# Variants of a nanobody designed against an actinomycete transcriptional regulator

The target is a transcriptional regulator from Actinomycetes.

Target sequence: MALRGGTRFVVRFEDVFPAGCALVPESMGEVEDYDEKTGRRSPAKDKVTGQRVWQVRVMDLDPELGKRSRETTVKISADYQPVPPTGAPFEAVEFDGMTVTPYVSNNGRMAYSLRATGLRAPAGVTKKAAA

Starting nanobody and first template, numbered sequentially: EVQLVESGGGVVQPGRSLRLSCAASGFILRLRVMHWVRQAPGKGLEWIGWIIRRGRNMYNPSLKSLVTISRDDSTNTLYLQMNSLRAEDTAIYYCARTRGYFSIGELAYWGKGTLVTVSS

Predicted complex (target, then binder):
């Protein structure tokens, strides 16, 4: 049953965010593991790469979402905390090395985890925003 | 209003093939990520696969050789082809869609499902 162990399907950034996304201010943080036997928390490690895991929230800029909930979480596997390109609130970003993992949540609902290996300034029309 | 209606389920013999349909309305199916999911009796949801814009398909590795997802853009209809059916494929089959592409993380729009029973 591949869904519970989470096969990571490689995707392009534009497959997930065809309208782009913007960082939610102050949402970056380290992911922690919880040991049920000891009750202790420790830094999570990516089961595939062994790197530390960070998470950040983004606003999906898809027009169909309207003004309602458009925040989602992207987990980033990296040795150091990712640094936003500019630090501006709600800056546009793109993610490197994206994967999507289908899973069933604790509520019994089907959902998808988003992972990446880094973030970067947008390369397309917004590149060098100086124009 | 987004609506999804599955059809094509029924009783089939082991080893046979079956094609399910999902009629979509209220959005352009080709422009969204579409999913097939099933739920066997007494079990949780099992993801079957998705099709994204430009027709790229991804499948649950345990089912990859047995299923094919396709769509007909002219009729706004999603399909699931299933081959070599076994008793363990007995389930309610749903087509589904998130509110965005993958970004909300939950499948928000579901059909009512279509029952497939594989028995001799």
């Amino acid at each position: 049953m591949a869904l519970r162990g989470g096969t990571r399907f490689v995707v392009r950034f534009e497959d997930v965010f065809p309208a782009g996304c913007a960082l939610v201010p102050e949402s970056m943080g380290e992911v922690e593991d919880y040991d049920e036997k000891t009750g202790r928390r420790s830094p999570a490690k990516d089961k595939v790469t062994g790197q530390r895991v960070w998470q950040v929230r983004v606003m999906d800029l898809d027009p169909e979402l309207g003004k309602r909930s458009r925040e989602t979480t992207v987990k980033i596997s990296a040795d150091y905390q990712p640094v936003p390109p500019t630090g501006a609130p709600f800056e546009a970003v793109e993610f490197d090395g994206m994967t999507v993992t289908p899973y069933v949540s604790n509520n019994g609902r089907m959902a998808y985890s988003l992972r990446a290996t880094g973030l970067r300034a947008p390369a397309g029309v917004t590149k060098k925003a100086a124009a | 209003e987004v609506q999804l209606v599955e059809s094509g389920g029924g009783v089939v013999q082991p080893g046979r093939s079956l094609r399910l349909s999902c009629a979509a309305s209220g959005f352009i199916l080709r422009l969204r990520v579409m999913h097939w999911v099933r739920q066997a009796p007494g079990k949780g949801l099992e993801w079957i696969g998705w099709i994204i814009r430009r027709g790229r398909n991804m499948y649950n590795p345990s089912l990859k050789s047995l299923v094919t997802i396709s769509r007909d853009d002219s009729t706004n209809t999603l399909y699931l082809q299933m081959n070599s059916l076994r008793a363990e494929d007995t389930a309610i089959y749903y087509c589904a869609r998130t509110r965005g592409y993958f970004s909300i993380g939950e499948l928000a729009y579901w059909g009512k499902g279509t029952l497939v029973t594989v028995s001799s």

All structures, and all gains, losses and ties in affinity, are computational estimates rather than measurements.

1. The first design combines R32M in CDR1 with R99Q in CDR3 and is predicted to bind more weakly than the template. In the template, binder Arg32 forms salt bridges with target Asp62 and Glu64, while binder Arg99 hydrogen-bonds to the backbone of target Ser69. Removing positive charge near an acidic loop may be costly, but the variant cannot be placed reliably.

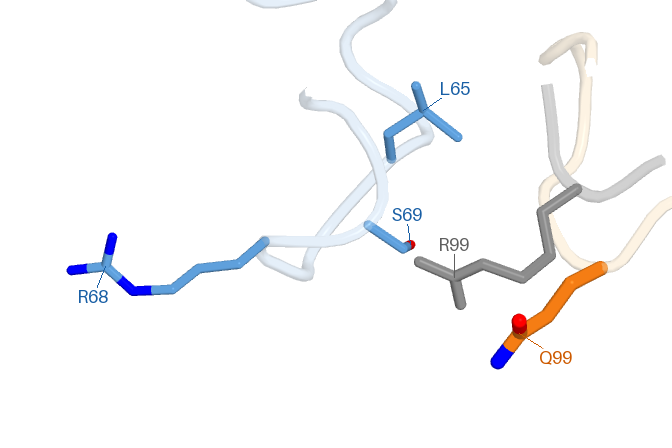
R99Q near target Leu65, Arg68 and Ser69, with the old side chain gray, the new one orange and target residues blue. Only one of the repeated predictions is pictured each time, with dashes for its possible hydrogen bonds; a bond that most other predictions lack is treated as absent in the text.

2. It would seem that R97L and Y101V, both in CDR3, leave predicted affinity lower. The template's Tyr101 rests against target Pro18 and Asp62, and its Arg97 grazes target Glu64. Valine may be too short to replace the ring, although no dependable pose is available to show this.

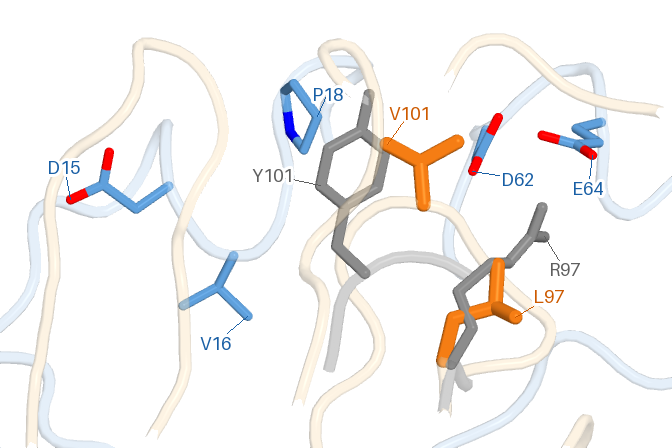
Y101V and R97L laid onto the template's pose, near target Pro18, Asp62 and Glu64.

3. Modelled engagement of the target intensifies with Y59M in CDR2 and F102L in CDR3. Binder Leu102 keeps the phenylalanine's contacts with target Val16, Val100 and Tyr112 and adds Val11 and Asp15, while binder position 59 gives up a marginal contact with target Phe9. Leucine may fit this largely hydrophobic patch better, though neither mutation is isolated. Both are carried forward.

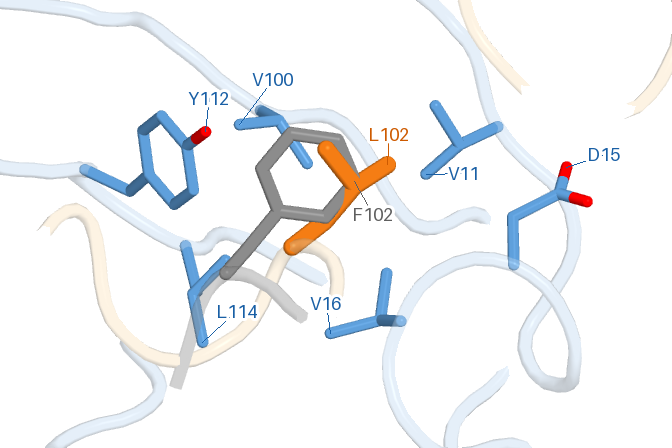
F102L among target Val11, Asp15, Val16, Val100 and Tyr112.

4. With R53K in CDR2 and L102V installed, the nanobody is expected to be a far inferior binder. Neither residue at binder position 53 makes steady contact. Of leucine's target partners, Val102 retains only Tyr112; the pose shifts, and binder Trp50 leaves target Phe9, Pro102 and Tyr112. Valine probably lacks the reach to fill the patch.

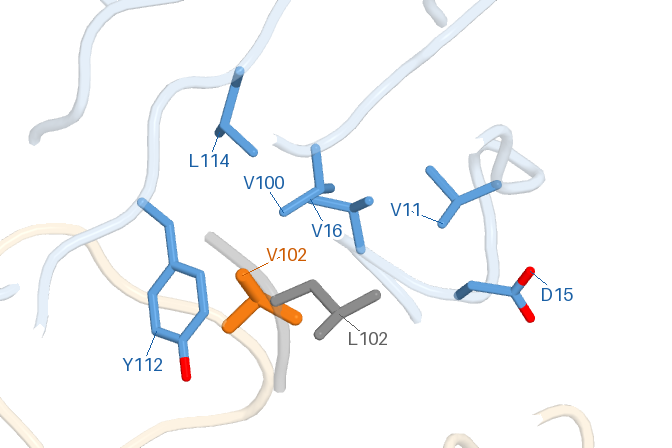
L102V with target Val16, Val100 and Tyr112.

5. The affinity estimate for S103T in CDR3 shows a large decline from the template. Binder Ser103 lies against target Phe17 and hydrogen-bonds to Asp60 and, through its own backbone, Thr72. Threonine instead meets target Val16 in a shifted pose. Since the hydroxyl is retained, the added methyl group may be what disrupts this arrangement.

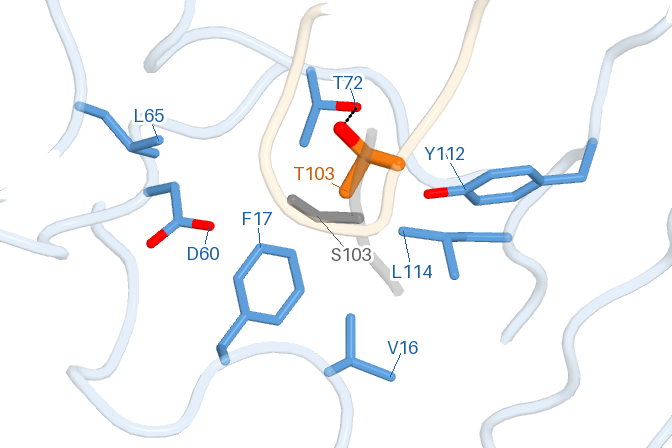
S103T near target Val16, Phe17, Asp60 and Thr72.

6. S103G is evaluated next and is predicted to bind far more weakly than the template. No trustworthy pose emerges, but glycine has no hydroxyl to offer target Asp60 and may also loosen CDR3. Small size alone appears insufficient here.

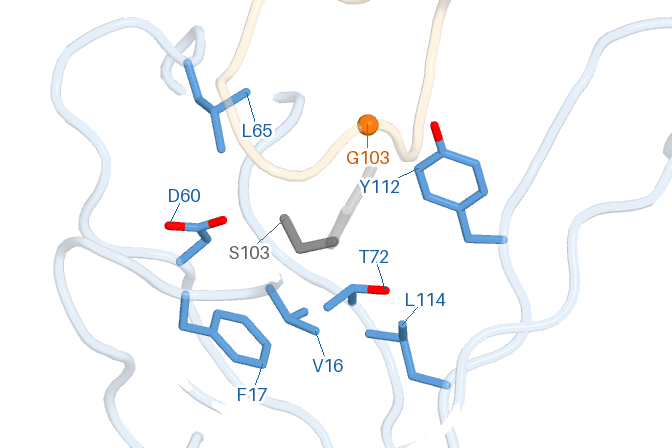
S103G laid onto the template's pose, near target Phe17, Asp60 and Thr72.

7. It would seem that T98P in CDR3 leaves computed affinity much higher. Binder Thr98 sits against target Tyr112, whereas proline only brushes it, and binder Trp50 loses contact with the same ring. The contacts do not explain the gain; proline may restrain the loop in a favorable shape. This design becomes the template.

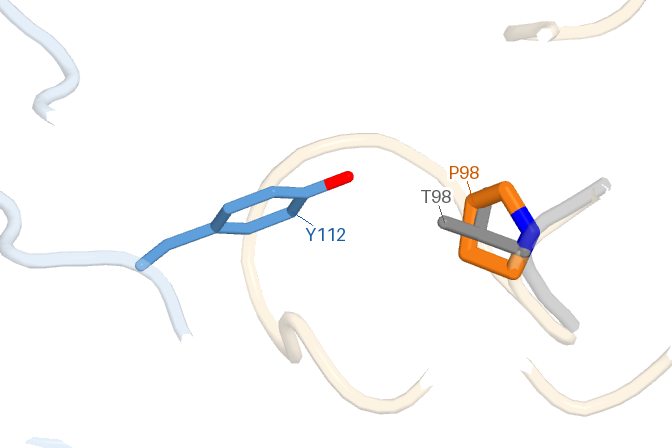
T98P beside target Tyr112.

8. Predicted engagement by the R99Y variant wanes sharply. The template's Arg99 lies along target Glu64 and Leu65, but tyrosine finds no lasting partner, and the salt bridge from binder Arg97 to target Glu64 disappears. A flexible, positive side chain seems better suited to this part of the target loop than a ring.

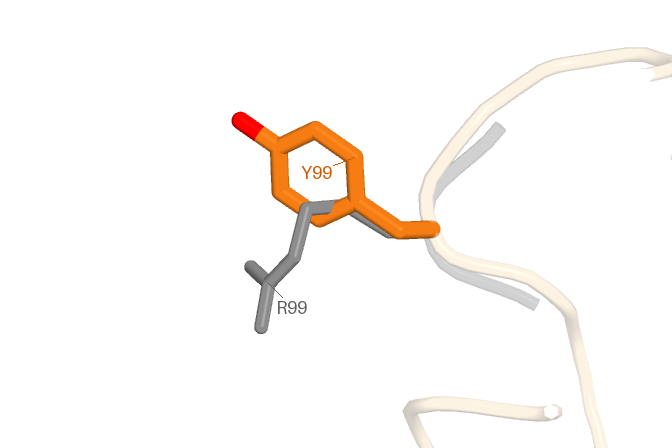
R99Y, with the old binder laid onto the new pose and no target residue close enough to draw.

9. With M58E in CDR2 and L102I installed, the nanobody is expected to be an inferior binder. Its position 58 still contacts target Phe9, and its Ile102 keeps leucine's partners, target Asp15, Val16, Val100 and Tyr112. Binder Arg99 moves near the like-charged target Arg68, which may be unfavorable, but contacts at the mutated sites do not account for the loss.

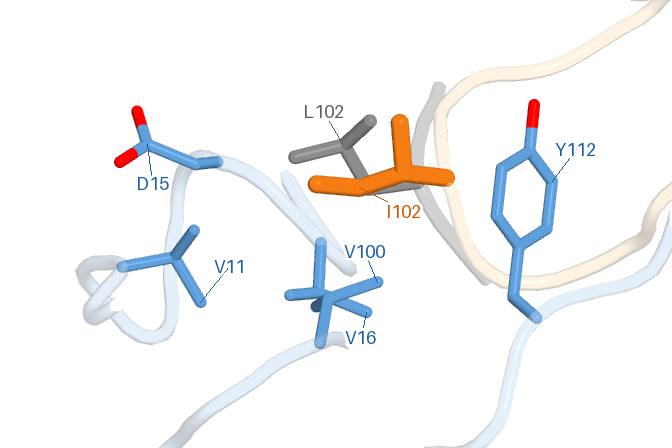
L102I among target Asp15, Val16, Val100 and Tyr112.

10. The affinity estimate for N57P with M58D, both in CDR2, shows an improvement over the template. Binder position 57 makes no steady contact before or after, and Asp58 meets target Phe9 as methionine does. Nearby, binder Trp50 regains target Tyr112, and binder Arg54 forms a salt bridge with target Asp15 as binder Ile52 leaves it. The pair may therefore act by reshaping CDR2, and both mutations enter the template.

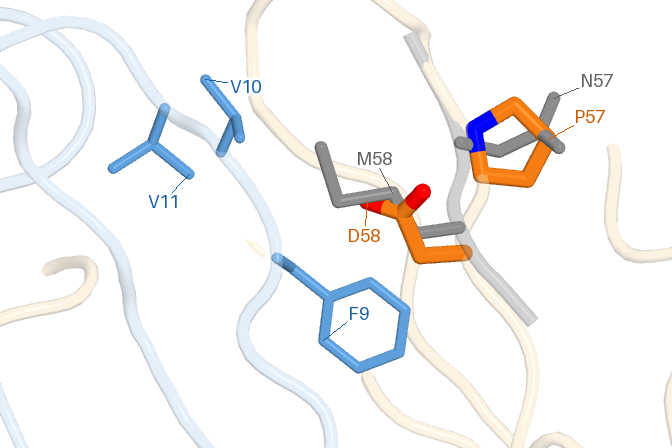
M58D and N57P near target Phe9, Val10 and Val11.

11. H35Y in CDR1 is evaluated with S103Y, and this design is predicted to bind far more weakly than the template. The template's His35 touches and hydrogen-bonds to target Tyr112, while its Ser103 bonds to target Asp60 and Thr72. Tyrosines could crowd either site, although the variant's placement is too uncertain to tell.

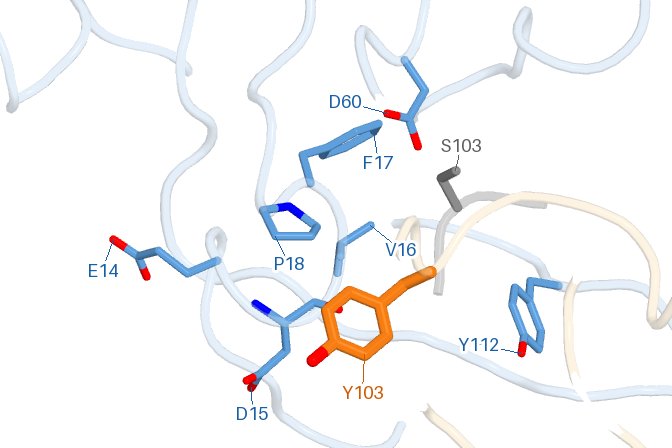
S103Y laid onto the template's pose, near target Val16, Phe17 and Asp60.

12. It would seem that R54W in CDR2 and G100Y in CDR3 leave modelled affinity lower. Binder Trp54 stays against target Arg12 but loses arginine's salt bridge to Asp15. Where glycine makes only glancing contact, binder Tyr100 meets target Leu65 and Ser69, hydrogen-bonding to the latter's backbone. However, binder Arg97 and Arg99 both release target Glu64, so the lost charge pairings may outweigh the additions.

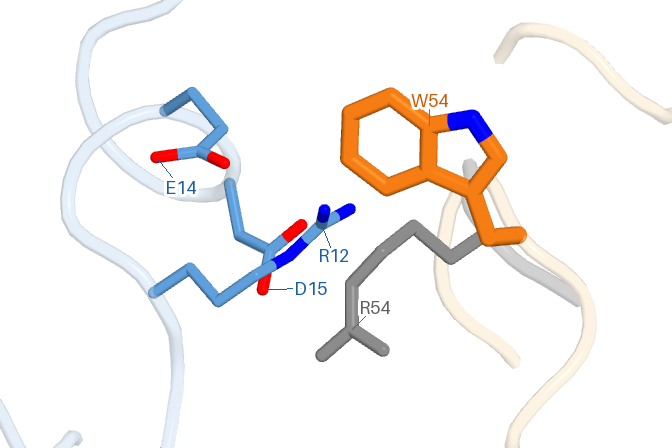
R54W near target Arg12, Glu14 and Asp15.

13. Computed engagement wanes with R54S and P98R. Binder Ser54 loses arginine's contacts with target Arg12 and Asp15. Binder Arg98 leans on target Tyr112 more than proline does, yet binder His35 no longer packs there, and binder Arg97 and Arg99 leave target Glu64. Lost salt bridges or a less restrained CDR3 could each contribute.

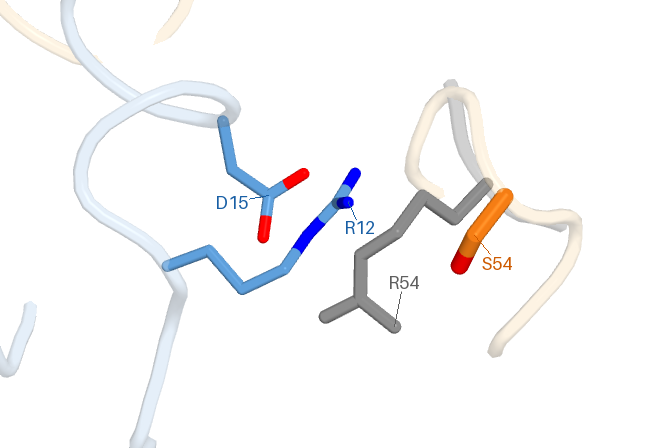
R54S near target Arg12 and Asp15.

14. With P98T and Y101S installed, the nanobody is expected to be an inferior binder. Its Thr98 again rests on target Tyr112. Binder Ser101 keeps contact with target Pro18 and hydrogen-bonds to the backbone of Asp15, but its own backbone no longer bonds to target Tyr112. Reversing the mutation of design 7 plausibly contributes, leaving serine's effect unresolved.

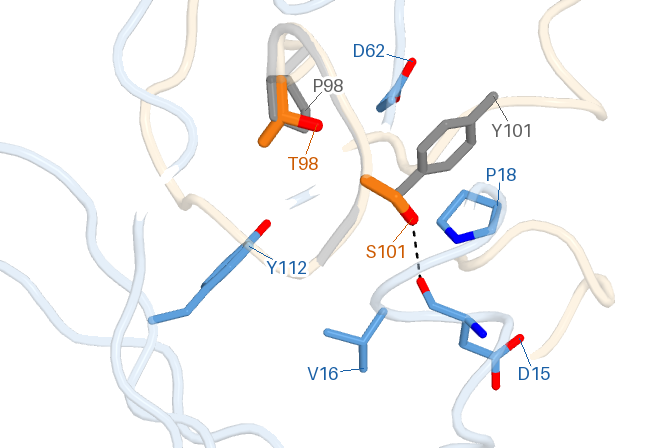
Y101S and P98T near target Asp15, Pro18 and Tyr112.

15. The affinity estimate for R99W with S103F shows a steep decline from the template. Binder Trp99 trades target Glu64 and Leu65 for Arg68. Binder Phe103 abandons the hydrogen bonds to target Asp60 and Thr72 and settles on Val11, Asp15, Val16 and Val100. Because binder Leu102 loses target Val100, the ring may be competing for an already occupied patch.

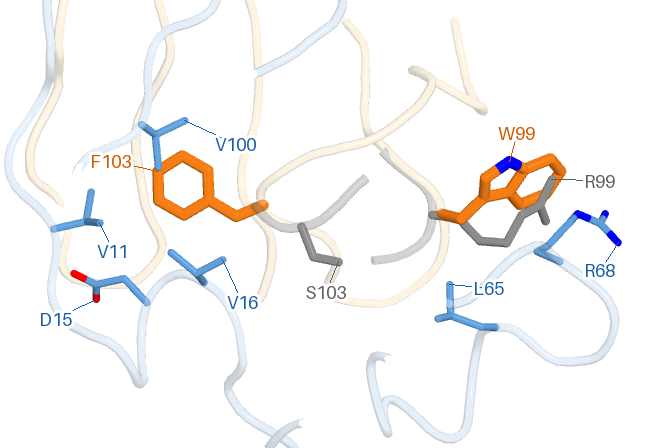
S103F and R99W, with the old binder laid onto the new pose, near target Val16, Arg68 and Val100.

16. R32Y is evaluated with the CDR3 mutation L107R, and this design is predicted to bind far more weakly than the template. Binder Tyr32 replaces a salt bridge to target Glu64 with a hydrogen bond, while binder Arg107 loses leucine's contact with target Met110. Weaker charge pairing and a charge at a hydrophobic site are both plausible causes.

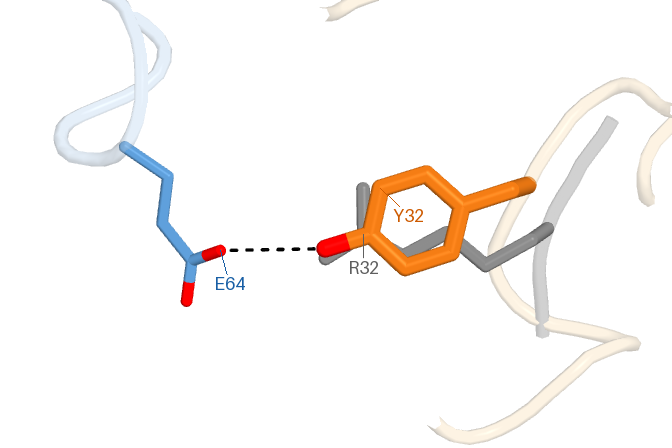
R32Y beside target Glu64.

17. It would seem that D58E leaves predicted affinity about where it was. Both acids lie against target Phe9, and although several contacts elsewhere change, the extra methylene appears tolerated. This hints that L102I is the liability in design 9, though the templates differ. The template keeps Asp58.

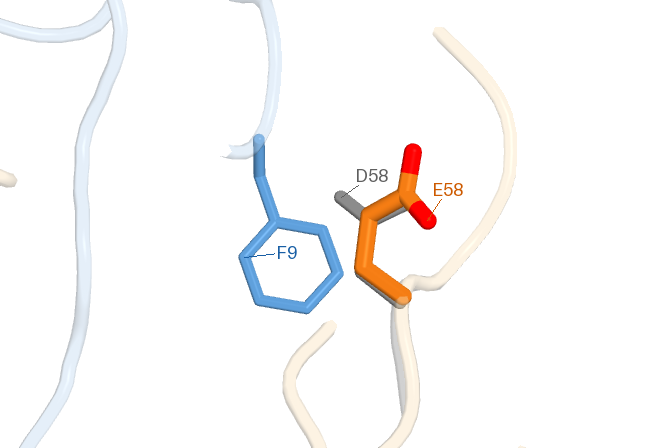
D58E beside target Phe9.

18. Modelled engagement wanes with R99P and G105N in CDR3. Binder Pro99 keeps target Leu65 but exchanges Glu64 for Arg68, and binder Asn105 presses on target Ala111 and Tyr112, which glycine only skims. Meanwhile, binder Arg97 loses its salt bridge to target Glu64, and target Tyr112 loses its hydrogen bond with binder Tyr101 and its contact with binder Leu102. These losses may outweigh the added packing.

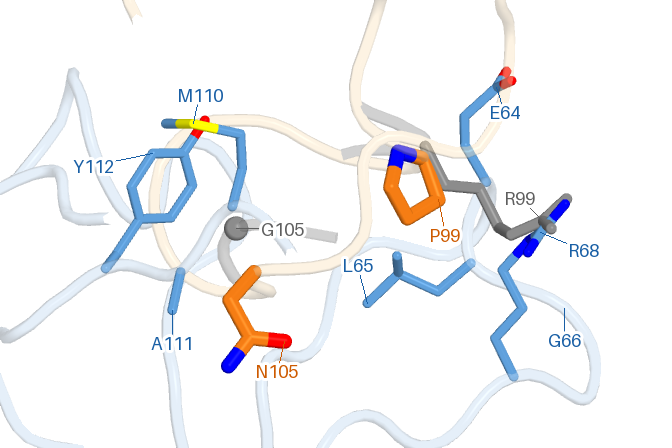
R99P and G105N near target Glu64, Leu65, Arg68, Ala111 and Tyr112.

Design 10 is the best overall and is predicted to bind far more strongly than the starting nanobody. It carries N57P, M58D, Y59M, T98P and F102L.

Final sequence: EVQLVESGGGVVQPGRSLRLSCAASGFILRLRVMHWVRQAPGKGLEWIGWIIRRGRPDMNPSLKSLVTISRDDSTNTLYLQMNSLRAEDTAIYYCARPRGYLSIGELAYWGKGTLVTVSS

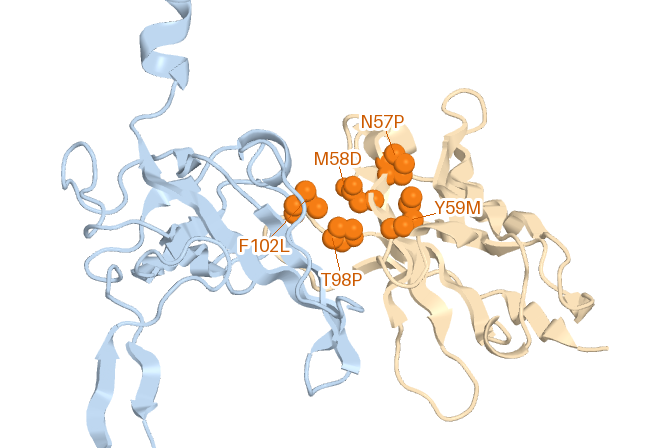
The final complex, with the target pale blue, the binder pale orange and side chains that differ from the start as orange spheres.

The predictions favor a binder that covers the target's hydrophobic surface while preserving the polar contacts beside it. In CDR3, this means leucine at 102 against target Val16, Val100 and Tyr112, serine at 103 for target Asp60 and Thr72, and proline at 98, probably for loop shape. Binder Trp47, Trp50 and Leu107 together cover target Phe9, Pro102 and Met110, while binder His35 and the backbone of Tyr101 hydrogen-bond to target Tyr112.

The favored design also presents arginines at 32, 97 and 99 to target Glu64, and at 54 to target Asp15. Alongside binder Pro57, position 58 accepts either acid. Support is most direct at positions 58, 98, 99 and 103; other preferences rest on paired mutations or modelled contacts alone. The predictions argue against enlarging or removing the side chain at 103, placing β-branched residues at 102, introducing charge at 107, or trading the interface arginines for neutral residues.